The target is an RHS repeat protein from the Cyanobacteriota/Melainabacteria group: MYNQTEQAENYSSSRAMQATTRSNPLGDRYKKNSAGVITSFKFANSDSVFTFDYDKDGRVSDIESSTGWSWSKRNTPNFQGWLVRNALDRWYVTEEECKDISVTEFGIKADGKNPEKMGLAERP

The starting binder is a nanobody: EVKLVESGGGLVQPGGSLRLSCAASGSISGMSRMGWYRQTPGKQRDLVADIRLAGDTTYGDSVKGRFTISRDNTKNTVYLQMNSLKPEDTAVYYCYGRTFTVDYYWGQGTQVTVSS

A model of the two together, with the target as the first chain:
């Protein structure tokens, strides 16, 4: 599981911290952190790279793409769900519409009643 | 190799303002996050602010409303406008960047001192 305290402890060097890049039989490339969760994923036939951050319960809470999109989990008294945005546009997806995001060595999957509203690329 | 070059630190009176800059050098095409941590002697670094490529911002509770982070994506440069500075803001401020392959880079730090 990803932990904010572990991130803070790793900032003492001016050089990049590096994790081993892995691949699957399809040629996708990904990285895992020390807790064993995927933090970066690139589909074999795309220049887009995605990052994944996790909340304290081990669920995906933030996704960023190198094409300038973000998917951020929101949990306020008035709204529970996701903010999907780039520099120009934004929209909200409710928790019912997308309950969860799972990431494996084979790709990204959004689960819920209308997960297509996330606009998140899935493995074709 | 990625290097982060910080500037803009210094001595300022309480209530004053400073603007920090951090430019990434080298072949970085889009950092997923850029921002600032700060550290006082004997303590761990605390997040001050960061900004994502999409424009989302995060601020530490103690600086919200007083500090503003911005990013010029064409230059891979982040700016931190620090207003209404307090003695408690005295620290070494470290720029950081995170790539889309989740590699972290840190600057050497710049001193900010708020005192009479």
């Amino acid at each position: 599981m990803y932990n904010q305290t572990e991130q803070a402890e790793n900032y003492s060097s001016s050089r990049a911290m590096q994790a081993t890049t892995r691949s699957n039989p399809l040629g996708d490339r990904y990285k895992k952190n020390s807790a064993g969760v995927i933090t970066s994923f690139k589909f074999a036939n795309s220049d887009s790279v995605f990052t994944f951050d996790y909340d304290k319960d081990g669920r995906v809470s933030d996704i960023e793409s190198s094409t300038g999109w973000s998917w951020s989990k929101r949990n306020t008294p008035n709204f529970q769900g996701w903010l999907v945005r780039n520099a120009l546009d934004r929209w909200y997806v409710t928790e019912e519409e997308c309950k969860d995001i799972s990431v494996t060595e084979f790709g990204i999957k959004a689960d819920g009643k209308n997960p297509e509203k996330m606009g998140l690329a899935e493995r074709p | 190799e990625v290097k982060l070059v910080e500037s803009g630190g210094g001595l300022v009176q309480p209530g004053g303002s400073l603007r920090l800059s951090c430019a990434a050098s080298g072949s970085i095409s889009g950092m997923s996050r850029m921002g600032w941590y700060r550290q006082t002697p004997g303590k761990q670094r605390d997040l001050v602010a960061d900004i994502r490529l999409a424009g989302d911002t995060t601020y530490g509770d103690s600086v919200k409303g007083r500090f503003t982070i911005s990013r010029d994506n064409t230059k891979n440069t982040v700016y931190l406008q620090m207003n209404s500075l307090k003695p408690e803001d005295t620290a070494v401020y470290y720029c950081y960047g995170r790539t889309f392959t989740v590699d972290y880079y840190w600057g050497q730090g710049t001193q900010v001192t708020v005192s009479s």

The site lies mostly on the target's strands, where acidic Asp53 and Glu64 sit near small residues such as Val49 and Thr51. The target also offers positive charges at Lys31 and Arg85. All three of the nanobody's binding loops, CDR1 to CDR3, reach the site.

Every structure and binding outcome here is a computer prediction rather than a measurement. Numbering runs sequentially along each chain, and each candidate is compared with the reference, the best design so far.

## Tyr104→Leu

Can leucine replace this CDR3 tyrosine?

Result: Predicted affinity is lower. Tyr104 only grazes the target's Gln7, Arg15, Ala16 and Met17. Leucine rests against target Tyr11, the pose shifts, and binder Leu53 meets target Ser66. New contacts alone evidently don't guarantee a better fit.

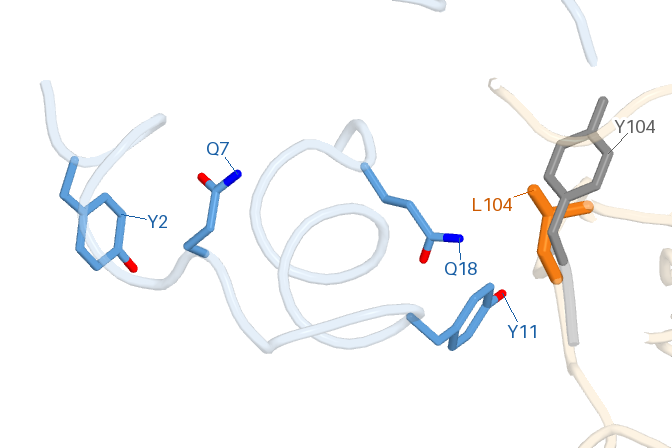
Tyr104→Leu, with the old side chain gray, the new one orange, and target Tyr2, Gln7, Tyr11 and Gln18 blue. Dashes in these pictures mark polar contacts in a single prediction; only those that persist from model to model count as bonds in the text.

## Val102→Leu

What does one more carbon do at this CDR3 position?

Result: Computed binding goes down sharply. Valine nestles against the target's Thr39 and Thr51, whereas leucine yields no reliable pose. The spot may be too shallow for a longer side chain.

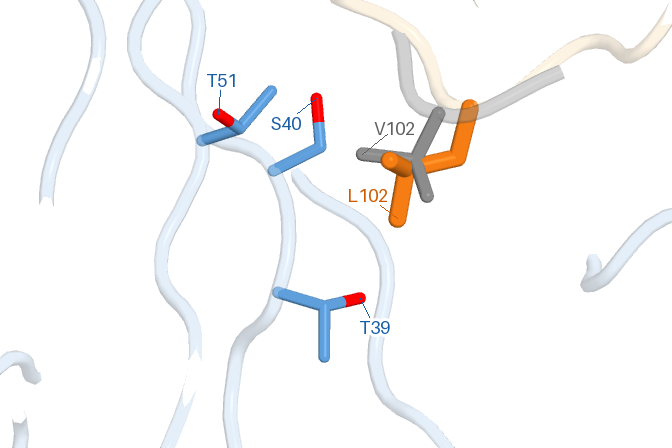
Val102→Leu beside target Thr39, Ser40 and Thr51.

## Phe100→Gln

Would a polar amide suit the middle of CDR3?

Result: The modelled interaction gets much weaker. Phe100 lies across target Val49, Thr51, Glu64, Ser65 and Ser66 and makes a backbone hydrogen bond with Ser40. Glutamine leaves the binder's placement uncertain, probably because it lacks the ring's broad packing surface.

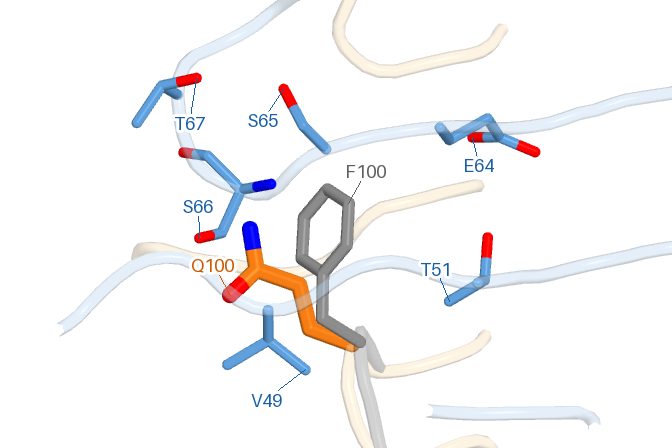
Phe100→Gln overlaid on the reference pose, with target Val49, Thr51 and Glu64 through Thr67.

## Arg98→His

Can histidine do the job of this CDR3 arginine?

Result: The modelled interface deteriorates severely. Arg98 forms salt bridges with target Asp53 and Glu64 and a hydrogen bond with Thr51. No convincing complex emerges with histidine, which is shorter and mostly uncharged.

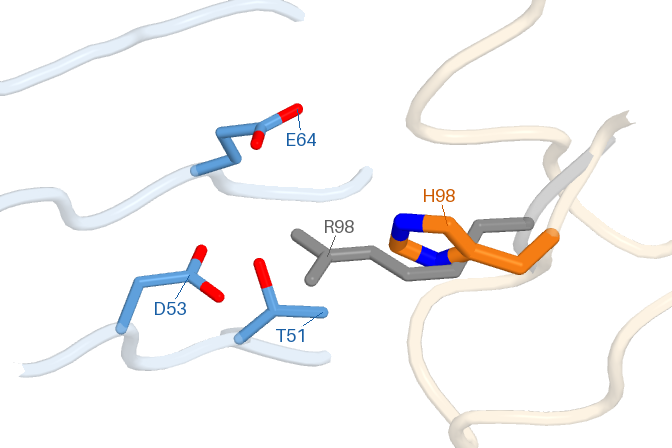
Arg98→His on the reference pose, with target Thr51, Asp53 and Glu64.

## Arg98→Ser

How about a small hydroxyl in the same place?

Result: Predicted affinity is far lower, and the pose is unresolved. Serine can form hydrogen bonds, but has no charge to offer the target's Asp53 and Glu64.

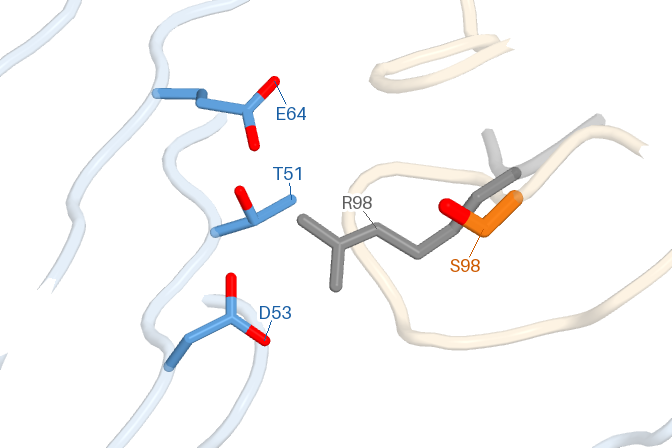
Arg98→Ser on the reference pose, near target Thr51, Asp53 and Glu64.

## Asp103→Gln

What happens when this CDR3 acid becomes a neutral amide?

Result: Computed binding goes down. Aspartate's salt bridge to target Lys31 gives way to a glancing contact, and the binder shifts. The lost charge pair is the likely cost.

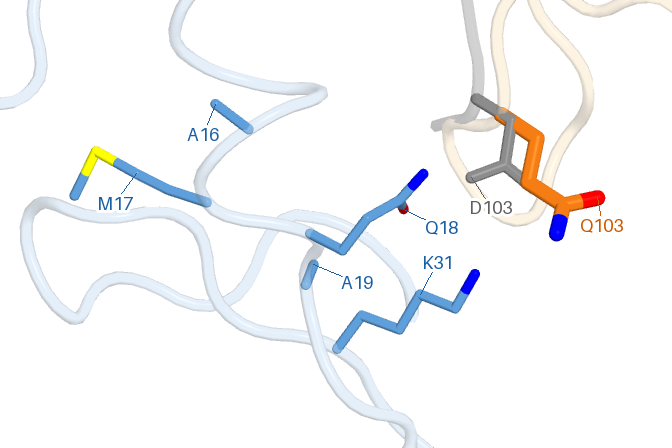
Asp103→Gln with target Lys31 and Ala16 through Ala19.

## Tyr104→Arg

Does a positive charge suit position 104?

Result: The modelled interaction gets far weaker, with no dependable pose. Tyrosine's faint target contacts don't explain this. Since leucine also falls short, the ring may help shape CDR3.

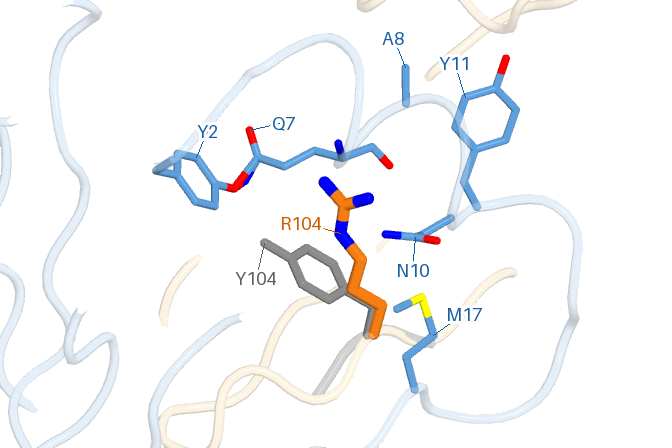
Tyr104→Arg on the reference pose, with target residues including Gln7, Asn10, Tyr11 and Met17.

## Arg52→Leu

Could a hydrophobic side chain serve here in CDR2?

Result: Computed binding drops steeply. Arginine both leans on target Glu64 and pairs with its charge. Leucine could supply only the packing, which may be why this candidate cannot be placed reliably.

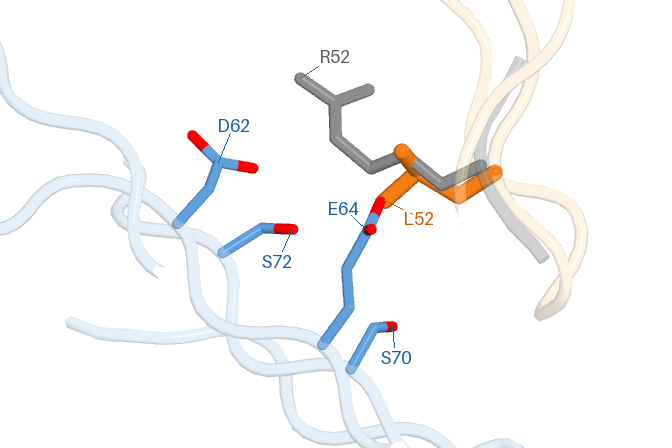
Arg52→Leu facing target Asp62, Glu64, Ser70 and Ser72.

## Ser32→Val

What if this CDR1 serine becomes branched and nonpolar?

Result: Predicted affinity is much lower. Serine just brushes the target's Thr51 and Glu64, and with valine the docking becomes uncertain. Crowding is possible, though such light contacts settle little.

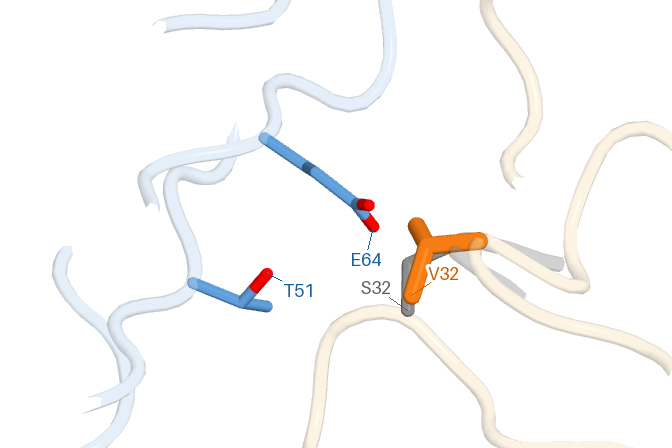
Ser32→Val near target Thr51 and Glu64.

## Arg33→Lys

Are the two basic residues interchangeable in CDR1?

Result: The modelled interface deteriorates markedly. Arg33 bridges to target Asp53 and Glu64, but lysine gives no trustworthy pose despite keeping the charge. Arginine's forked guanidinium group may be needed to engage both acids.

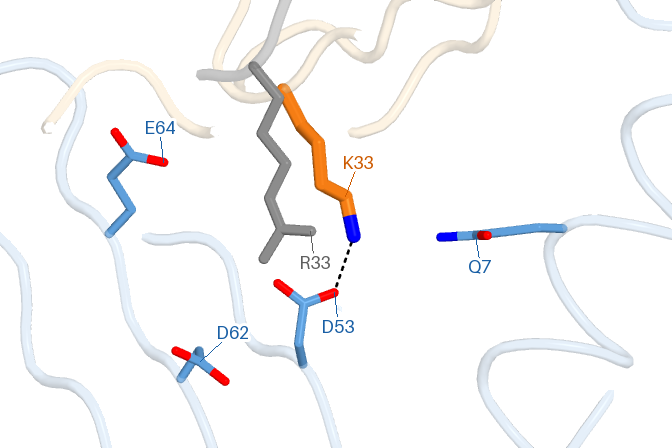
Arg33→Lys with target Gln7, Asp53, Asp62 and Glu64.

## Tyr105→Asp

How does an acid fare at the end of CDR3?

Result: The modelled interaction becomes much weaker. Tyrosine sits against target Ala16, while the aspartate candidate has no clear placement. A short, charged group is plausibly a poor partner for alanine's methyl.

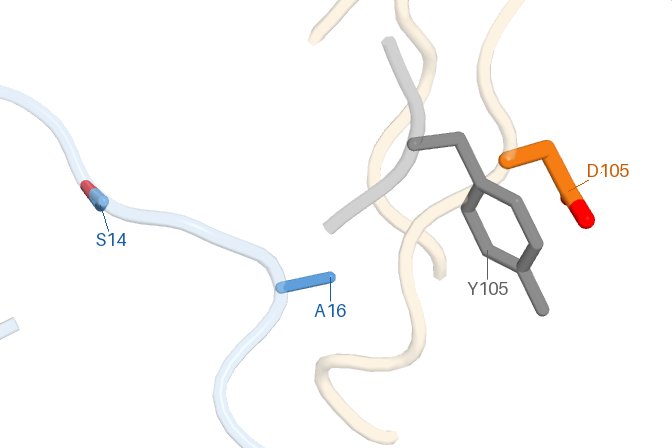
Tyr105→Asp beside target Ser14 and Ala16.

## Arg98→Lys

What if position 98 changes shape but stays positive?

Result: Computed binding falls a long way, leaving no credible pose. Taken with histidine and serine, this suggests that linking target Thr51, Asp53 and Glu64 takes arginine's reach and multiple hydrogen-bond donors as well as its charge.

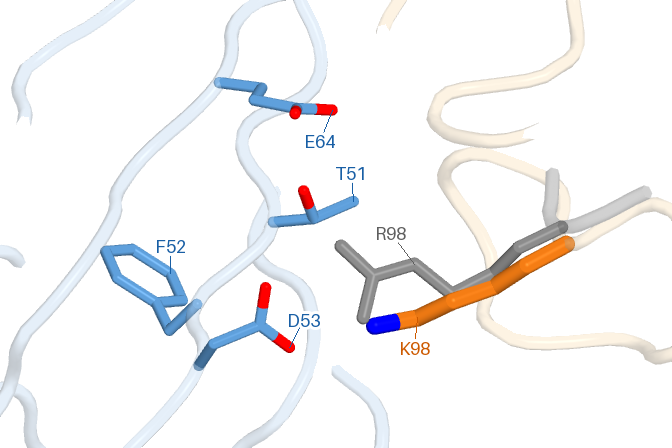
Arg98→Lys with target Thr51, Phe52, Asp53 and Glu64.

## Ala54→Gly

What does removing a methyl group from CDR2 do?

Result: Predicted affinity is far lower. Ala54 makes a backbone hydrogen bond with target Arg85. Glycine could in principle keep it, yet the complex is poorly defined, perhaps because the loop becomes more flexible.

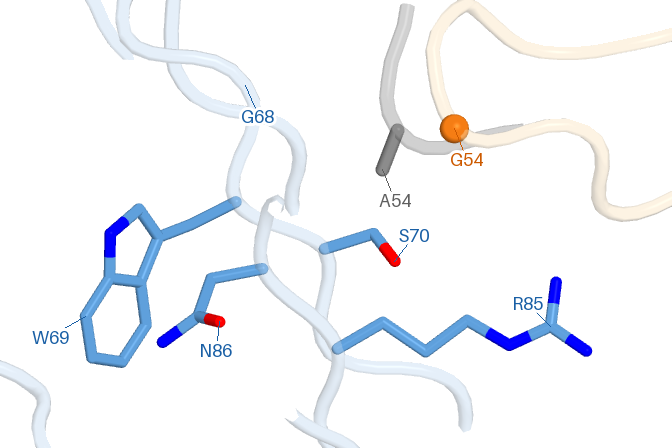
Ala54→Gly among target Gly68, Trp69, Ser70, Arg85 and Asn86.

## Arg33→Asn

Can a neutral hydrogen-bond donor work at position 33?

Result: The modelled interface deteriorates greatly, and no firm pose emerges. Asparagine cannot reproduce the salt bridges to target Asp53 and Glu64. Like lysine, it lacks the guanidinium group this spot seems to favor.

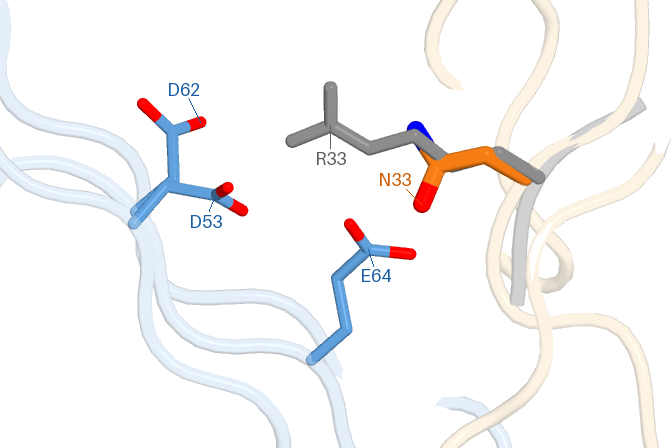
Arg33→Asn on the reference pose, with target Asp53, Asp62 and Glu64.

## Arg52→Lys

How does lysine compare with arginine in CDR2?

Result: Predicted affinity is higher, and this candidate replaces the starting design as the reference. Lysine still lies against target Glu64, but the salt bridge moves to Asp62, and hydrogen bonds form with target Ser70 and Ser72. Binder Arg33 also gains a salt bridge to Asp62.

Lysine's compact charged tip appears to fit among the acid and hydroxyls better than arginine's broad one. Leucine could make none of these polar bonds.

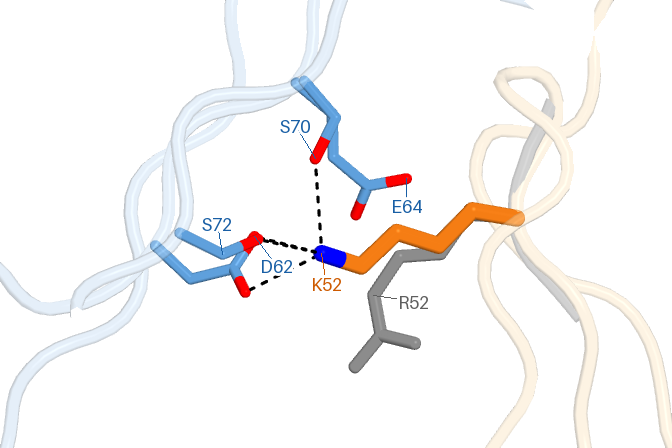
Arg52→Lys facing target Asp62, Glu64, Ser70 and Ser72.

## Ser32→Asp

With Lys52 in place, does an acid suit the binder's position 32?

Result: Computed binding goes down heavily. Serine skims target Thr51 and Glu64, while aspartate leaves the pose in doubt. Repulsion from Glu64 may contribute, but the valine outcome suggests that size matters too.

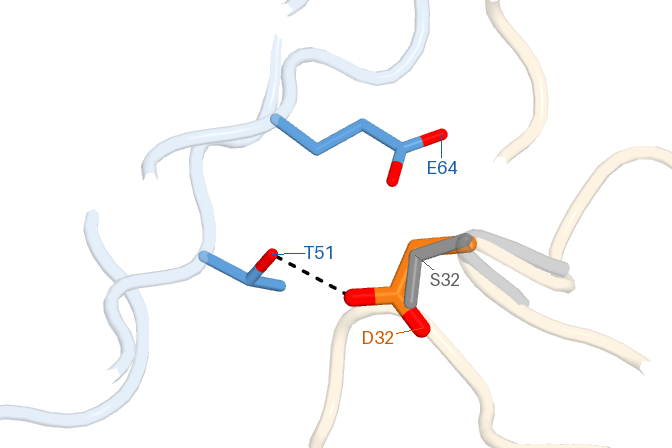
Ser32→Asp near target Thr51 and Glu64.

## Asp50→Glu

What does lengthening this CDR2 acid do to the Lys52 reference?

Result: The modelled interaction gets stronger, and the edit is kept. Neither side chain makes lasting contact with the target, so the effect is probably indirect. The pose shifts, and binder Ala54 now presses against target Ser70 and forms a backbone-to-backbone hydrogen bond with Ala87. The longer acid may change how CDR2 is seated.

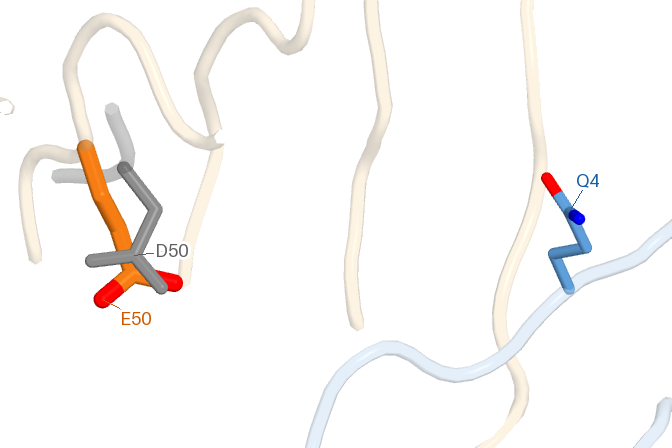
Asp50→Glu with target Gln4.

## The resulting design

The best design carries Asp50→Glu/Arg52→Lys: EVKLVESGGGLVQPGGSLRLSCAASGSISGMSRMGWYRQTPGKQRDLVAEIKLAGDTTYGDSVKGRFTISRDNTKNTVYLQMNSLKPEDTAVYYCYGRTFTVDYYWGQGTQVTVSS

Its predicted affinity is far higher than the starting nanobody's, although the interface is modelled with only moderate confidence.

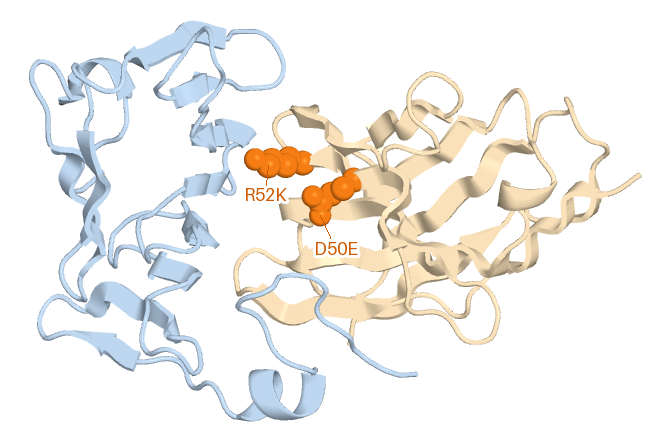
The whole final complex, with the target pale blue, the binder pale orange, and the Asp50→Glu/Arg52→Lys side chains as orange spheres.

## What this target wants

The predictions favor positive charges of specific shapes against the target's Asp53, Asp62 and Glu64: arginine at binder positions 33 and 98, and lysine at 52. The same arginine-to-lysine swap can therefore raise or lower predicted affinity, depending on its neighbors. Binder acids meet the target's bases, with Asp103 pairing with Lys31, and Asp56, which was never varied, with Arg74 and Arg85.

For packing, the models prefer the binder's broad Phe100 ring and compact Val102 around target Thr51. In CDR2 they favor Ala54, with its backbone hydrogen bonds, and Glu50, which seems to help indirectly.

The predictions argue against neutralizing the binder's paired charges, enlarging Ser32 or Val102, or putting glycine at 54. They also favor keeping Tyr104 and Tyr105, whose modest target contacts understate the computed cost of replacing them.